Nanobody design against an MqsA family antitoxin

A tyrosine on a strand, with leucines nearby, marks this site on the target, a type II toxin-antitoxin system MqsA family antitoxin from Gammaproteobacteria. The binder is a nanobody. All structures and binding effects described here are computed, and none is measured.

Target sequence: MSQHICELCGAQAVREERLVDYDYKGRSFSLLQPGIYCDSCGEAVLEPEGLKATRLQLQTEKSKIDGLLTPLEIKRIRRKLKLNQARAGDEFGGGKNAFSRYEQGEVQVPKAVSKLLFVLDHHPELADEIL

Starting nanobody: QVQLVESGGGLVQAGGSLRLSCAASGSISSIYAMGWYRQAPGKERELVAAIFSDGTTRYADSVKGRFTISRDNAKNTVYLQMNSLKPEDTAVYYCNFLVYRLRGGKIDGYDYWGKGTPVTVSS

Modelled complex:
């Protein structure tokens, strides 16, 4: 049992994983979130490793709520189109690192890119006209 | 309650060196990034250097090659080595620590700031 002091209220806090209900645009979803939790004030501190551990899951749920392709769907469609990440950035914009960031959940895919990938997934023959 | 305390500022001739230090006066359980900002009179506060938890560093273009940021993780202390100082480097230098908090189902970045340490570079 890891002992910590809550930075806000001074009570005991605990490093552990908890099921957390996240609120995004008035909608809720739950994830196991590593953190340092204080039950006295309800505050938690997230360590860099704990943020990294849930980054992909958080972005996946936010993308679903926003009506956008998830990181996993973006990867699947990119591979279906036979594009590496650098080439996908060239073709769809955002630069050589854009698709790495979308697929790792670091940044949300722009809506226009999401819609275009969705169309190409369903109509792969159109790739010859625009790629 | 956590406070950041800067030290190492002062008056120095152009071409000289200074080493700034900043430490927390309490326990901070997880720091995502540490940085140095500066504000010259009549100007906006600007980033000078940052060091992230993975060891990655970033520098303002105006200080690259002259300034070096480093940290001591065991002491939650950040340093700024300033070499080849110019009158343009004259400013109040502020230490910053970034922490992420979770409350009410939301993650927010929270910045701890120092009170600043003045640096004057005379020609």
């Amino acid at each position: 049992m890891s002992q910590h002091i809550c930075e806000l209220c001074g009570a005991q806090a605990v490093r552990e994983e908890r099921l957390v209900d996240y609120d995004y645009k008035g909608r809720s979803f739950s994830l196991l979130q590593p953190g340092i939790y204080c039950d006295s004030c309800g505050e938690a501190v997230l360590e860099p490793e704990g943020l990294k551990a849930t980054r992909l899951q958080l972005q996946t749920e936010k993308s679903k709520i926003d009506g956008l392709l998830t990181p996993l769907e973006i990867k699947r469609i990119r591979r279906k189109l036979k594009l590496n990440q650098a080439r996908a950035g060239d073709e769809f914009g955002g630069g050589k690192n854009a698709f790495s960031r979308y697929e790792q959940g670091e940044v949300q895919v722009p809506k226009a890119v999401s819609k275009l990938l969705f169309v190409l997934d369903h109509h792969p023959e159109l790739a010859d006209e625009i790629l | 309650q956590v406070q950041l305390v800067e030290s190492g500022g002062g008056l120095v001739q152009a071409g000289g060196s200074l080493r700034l230090s900043c430490a927390a006066s309490g326990s901070i359980s997880s720091i995502y990034a540490m940085g140095w900002y500066r504000q010259a009179p009549g100007k906006e506060r600007e980033l000078v250097a940052a060091i992230f938890s993975d060891g990655t560093t970033r520098y303002a273009d105006s200080v690259k090659g002259r300034f070096t940021i480093s940290r001591d993780n065991a002491k939650n202390t950040v340093y700024l080595q300033m070499n080849s100082l110019k009158p343009e480097d004259t400013a109040v230098y502020y230490c910053n620590f970034l922490v992420y908090r979770l409350r009410g189902g939301k993650i927010d970045g929270y910045d701890y700031w120092g009170k600043g340490t003045p640096v004057t570079v005379s020609s």

Residues are numbered sequentially along each chain, without an antibody numbering scheme. At the start, the binder's CDR3 loop lies against target Y22, A44 and L46, while CDR1 reaches target E7 and P48. Each round makes substitutions in the template, the best design so far, and is compared with it.

1. What happens with S27N in CDR1 and Y100N and L102M in CDR3? Result: The variant scores far below the template and has no reliable pose. Binder S27 only grazes target E7, but Y100 lies against target L51 and L102 against target V20, Y22, A44 and L46. Both also make backbone hydrogen bonds to the target. A small amide at 100 and a longer, more flexible chain at 102 may loosen this hydrophobic fit, though neither is tested alone.

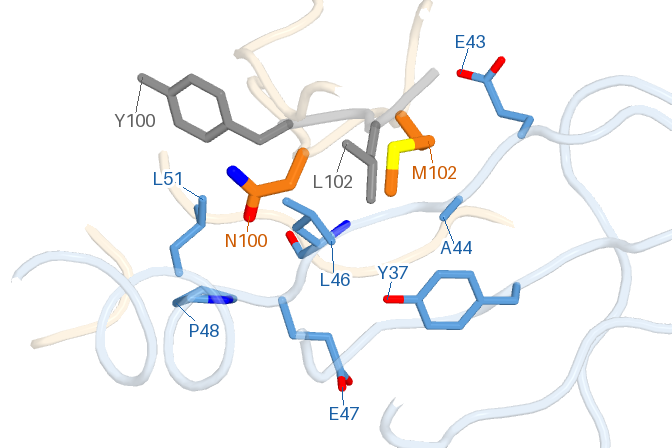
L102M and Y100N, laid onto the earlier pose near target A44, L46 and L51, with old side chains gray, new ones orange and target residues blue. Each close-up shows one of several predicted models, with close polar atoms joined by dashes; the text goes by what most predictions agree on, which may be fewer bonds.

2. How do V99S and G109E in CDR3 fare? Result: Together they are predicted to be damaging. Binder V99 just brushes target V45, and the serine loses that touch. Position 109 has no lasting target contact as either glycine or glutamate. The contacts do little to explain the decline.

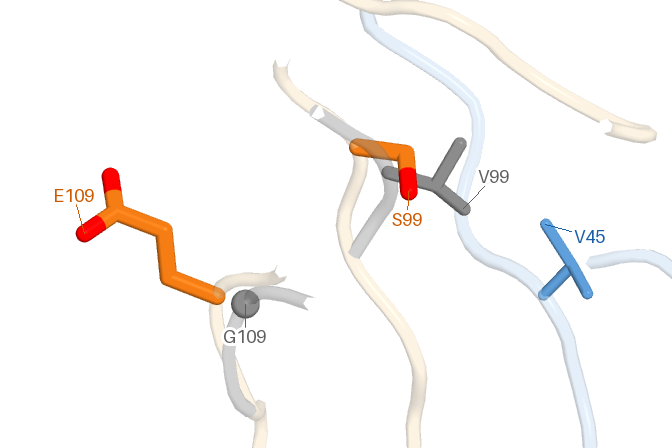
V99S and G109E, with target V45.

3. What follows from I28F in CDR1 and L102F in CDR3? Result: This pair scores far below the template. Binder I28 rests on target E7 and L102 on the patch around target A44 and L46, but the variant cannot be placed with confidence. Both substitutions stay hydrophobic while adding a rigid ring, so shape is a plausible problem at either position.

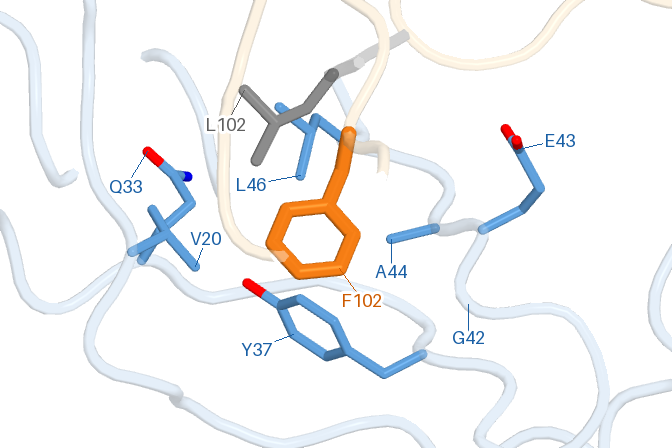
L102F among target V20, Y37, A44 and L46.

4. What do L98I, L102V and G109E do in CDR3? Result: The variant scores below the template. Binder V102 keeps the backbone hydrogen bond to target A44 and still touches A44 and L46, but loses V20 and Y22. Position 98 stays out of steady contact. The pose shifts, and binder E109 now hydrogen-bonds to target Y22 and forms a salt bridge with K62. Meanwhile binder S29 loses its bonds to target E7, and binder R58 approaches the like-charged target R101. These costs may outweigh the gains.

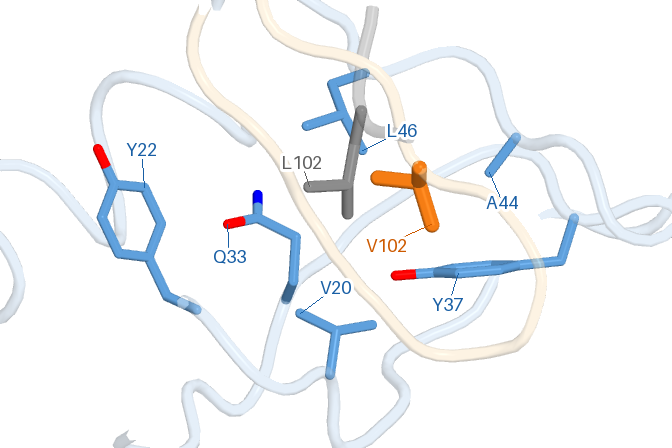
L102V with target V20, Y22, A44 and L46.

5. What is the effect of Y32F in CDR1 with R101K and L102M in CDR3? Result: The predicted damage is large, and no dependable pose emerges. Binder Y32, which lies on target P48 and L51, loses its hydroxyl. Binder R101, which skims target E43, A44 and V45, keeps its charge as lysine. Methionine again replaces the well-packed L102. Its presence in round 1 as well makes it a suspect, without isolating it.

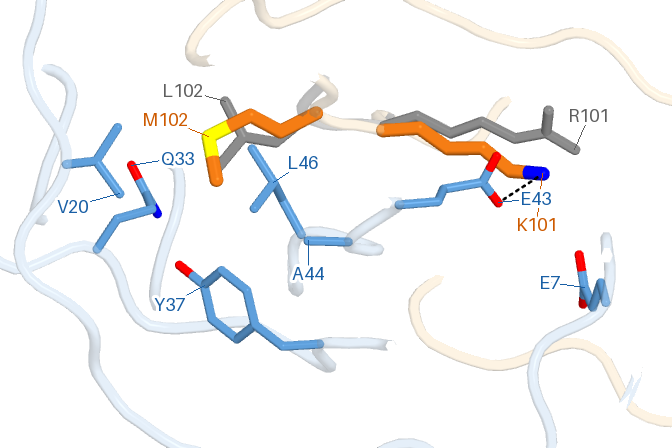
L102M and R101K near target V20, E43, A44 and L46.

6. How does the binder respond to I28V in CDR1 and I107R in CDR3? Result: It scores far below the template, with its placement uncertain. Valine trims the side chain resting on target E7. Arginine is the more drastic change, because binder I107 sits against target Y22, L46 and L51, where a charge would probably be costly to bury.

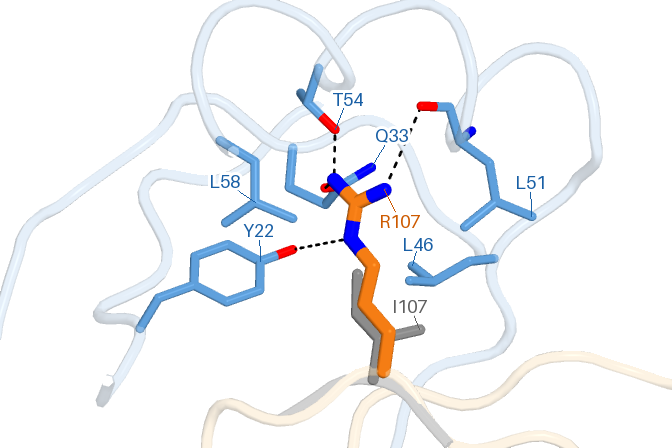
I107R near target Y22, L46, L51 and L58.

7. What comes of L98I, I107L and G109E in CDR3? Result: The combination is predicted to be advantageous and becomes the template. The pose shifts. Binder L107 stays on target Y22, trades L46 and L51 for L31 and L58, and gains a backbone hydrogen bond to D21. Position 98, previously out of contact, meets target R55. Binder E109 hydrogen-bonds to target Y22 and pairs its negative charge with R55 and K62. Binder S29 releases target E7, while binder Y32 gains target R55. Round 4 shares L98I and G109E, so the difference lies in having leucine at 107, keeping it at 102, or both.

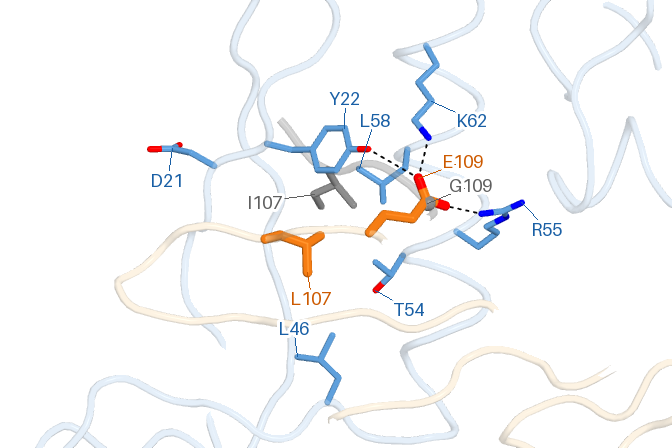
I107L and G109E, with the old binder laid onto the new pose, near target D21, Y22, R55, L58 and K62.

8. What happens with D54N in CDR2 and I98L and R101W in CDR3? Result: The variant falls far below the new template and yields no trustworthy pose. In the template, binder D54 forms a salt bridge with target K52, and binder R101 with target E43. Neither asparagine nor tryptophan carries the charge to do so, which may explain the fall. The return to leucine at 98 also reshapes the side chain against target R55.

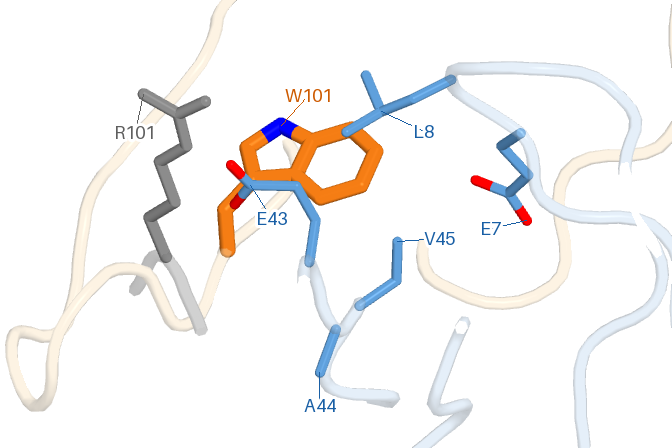
R101W near target E43, A44 and V45.

9. How do S30M in CDR1 and I98Q in CDR3 fare? Result: They are predicted to be severely damaging, leaving the pose unresolved. Binder S30 sits against target L46 and L51 and hydrogen-bonds to the L46 backbone. Methionine has no hydroxyl and needs more room. Glutamine makes position 98 polar, which may suit the hydrocarbon stem of target R55 less well.

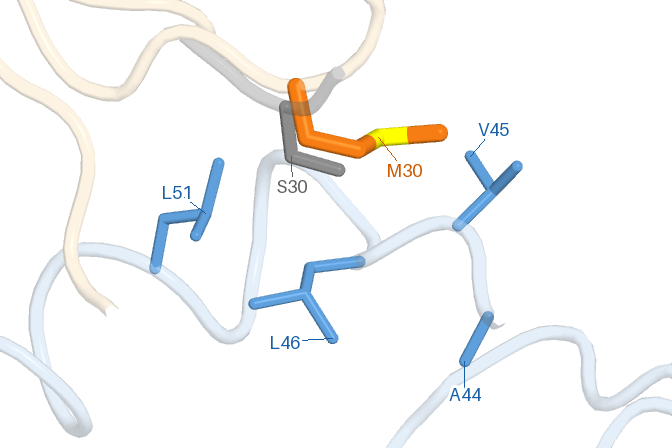
S30M, laid onto the earlier pose, near target V45, L46 and L51.

10. What follows from F52Y in CDR2 with R101N and L107W in CDR3? Result: The set scores far below the template, and the model finds no convincing placement. Binder F52, lying on target E106, gains a hydroxyl. Asparagine at 101 removes the charge that pairs with target E43. Tryptophan may be too bulky for the space leucine fills among target Y22, L31 and L58. Any of these could contribute.

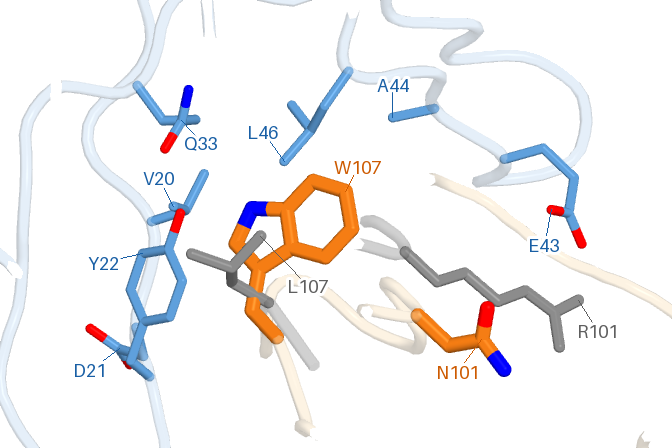
L107W and R101N near target D21, Y22, E43 and A44.

11. What do Y59K in CDR2 and L107V in CDR3 do? Result: Their predicted effect is strongly damaging. Binder V107 keeps the backbone bond to target D21 and touches V20 and Y22, but no longer reaches L31 or L58. Binder position 59 loses its backbone hydrogen bond to target N97, and the lysine only grazes target R101. The pose shifts, separating binder Y37 and L47 from that arginine. Valine may be too short at 107, although the lysine could also be responsible.

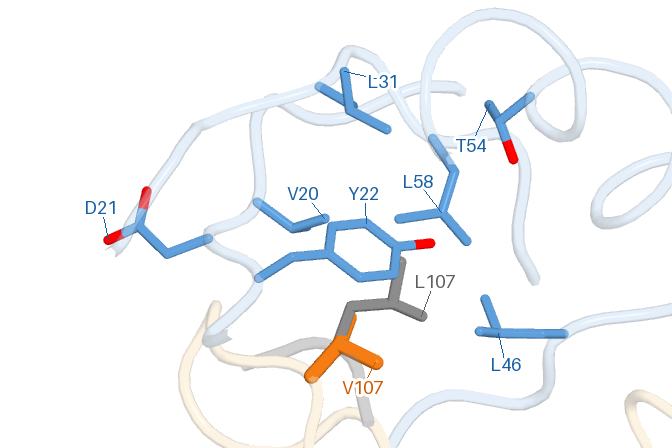
L107V with target D21, Y22, L31 and L58.

12. What is the effect of I98W and L102V in CDR3? Result: The variant scores above the template and replaces it. Binder W98 lies on target R55, as isoleucine did, and its broad ring may suit arginine's flat, charged end. Binder V102 gives up target Q33 and Y37 but retains V20, A44, L46 and the backbone bond to A44. Binder E109 also gains contact with target L58. L102V appears in the lower-scoring round 4 too, so its value may depend on its neighbours, or tryptophan may supply the gain.

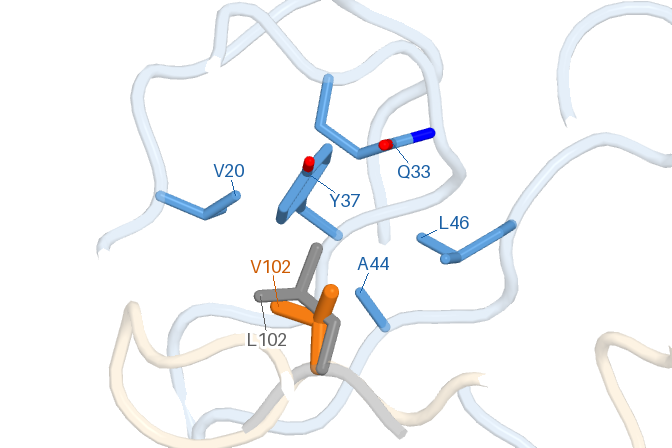
L102V with target V20, Q33, Y37, A44 and L46.

13. What comes of R58D and Y59Q in CDR2 with Y100Q in CDR3? Result: This combination scores below the template. Binder D58 replaces a like-charge encounter with target R101 by a salt bridge and hydrogen-bonds to N97, but forfeits the arginine's bonds to target S100 and E106. Binder Q59 loses the backbone bond to target N97. Binder Q100 hydrogen-bonds to target R55 and touches L51, giving up the ring's packing on R55 and L58. Relieving a repulsion apparently does not cover these losses.

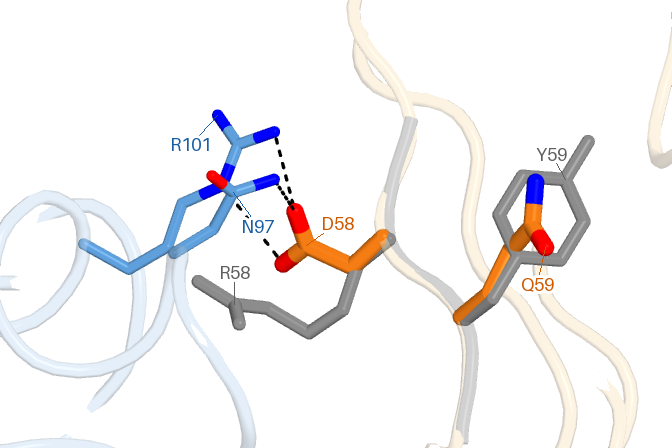
R58D and Y59Q, with the old binder laid onto the new pose, beside target N97 and R101.

14. How does the binder respond to T56V in CDR2 and Y100F in CDR3? Result: The pair is predicted to be tolerated, scoring about level with the template, which is kept. Valine lacks the hydroxyl that bonds binder T56 to target K52. Binder F100 stays on target R55 and L58 and adds L51 and T54. Either both changes matter little, or the wider packing offsets the lost bond.

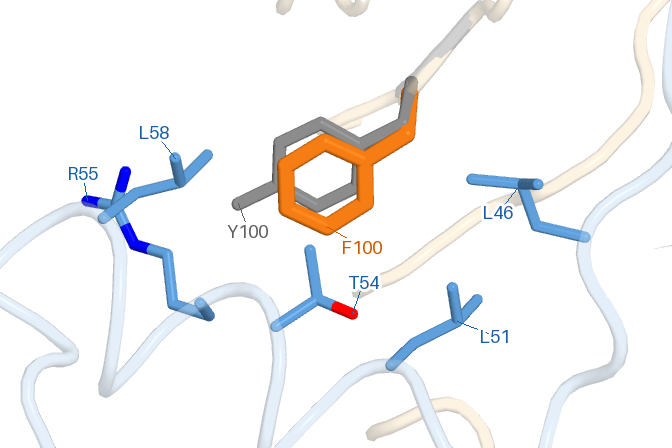
Y100F with target L51, T54, R55 and L58.

15. What happens with G105M and E109Q in CDR3? Result: The variant scores far below the template and has no credible pose. Binder G105 makes a backbone hydrogen bond to target D21, and adding a side chain may disturb the loop there. Glutamine resembles binder E109 in size and could still bond to target Y22, but lacks the charge for salt bridges with R55 and K62.

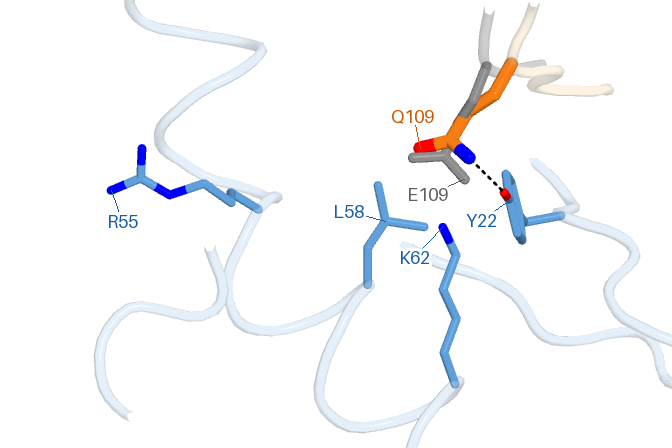
E109Q with target Y22, R55, L58 and K62.

16. How do F52Y in CDR2 and V102R and E109M in CDR3 fare? Result: Heavy damage is predicted, with no secure placement. Binder F52 gains a hydroxyl beside target K52 and E106. Arginine puts a long, charged chain where binder V102 meets target V20, A44 and L46. Methionine removes both the charge and the hydrogen bonding of E109. The last two seem chemically poor matches, but their effects cannot be separated.

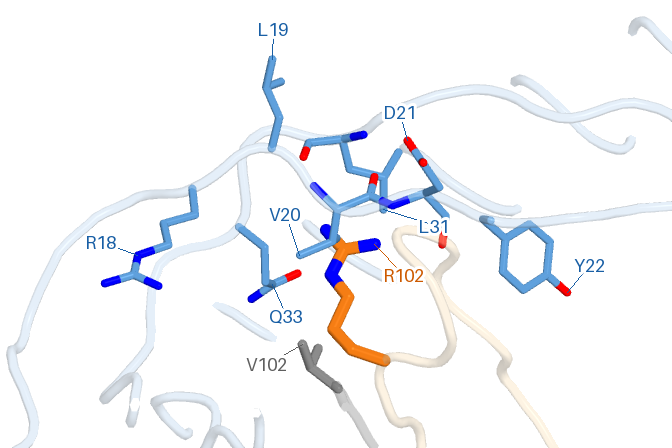
V102R, laid onto the earlier pose, near target V20, Y22 and L31.

The best design overall is the template from round 12, which carries L98W, L102V, I107L and G109E. It scores far above the start, and its predicted interface is confident.

Final nanobody: QVQLVESGGGLVQAGGSLRLSCAASGSISSIYAMGWYRQAPGKERELVAAIFSDGTTRYADSVKGRFTISRDNAKNTVYLQMNSLKPEDTAVYYCNFWVYRVRGGKLDEYDYWGKGTPVTVSS

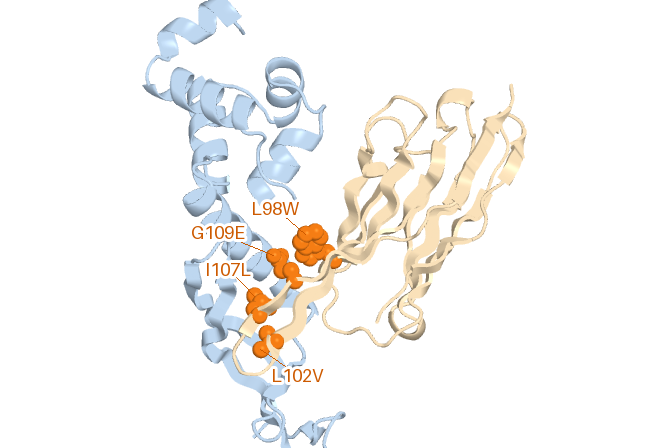
The whole final complex, with the target pale blue, the binder pale orange and side chains that differ from the start as orange spheres.

The predictions favor a CDR3 that makes backbone hydrogen bonds to target D21, G42 and A44 and places medium-sized aliphatic side chains beside them. That means valine or leucine at binder 102, against target V20, A44 and L46, and leucine at 107, against target Y22, L31 and L58. Aromatic rings at binder 98 and 100 suit the helix around target R55.

Around this core, the favored design matches charges: binder E109 with target R55 and K62, binder R101 and R103 with target E43, binder K106 with target D23, and binder D54 with target K52. The glutamate at 109 finds its partners only in the shifted poses.

The predictions argue against methionine at binder 102, aromatic or charged side chains at 102 and 107, valine at 107, enlarging S30 or G105, and removing the charges at 54, 101 and 109. Every round combines substitutions, so each of these preferences remains an inference.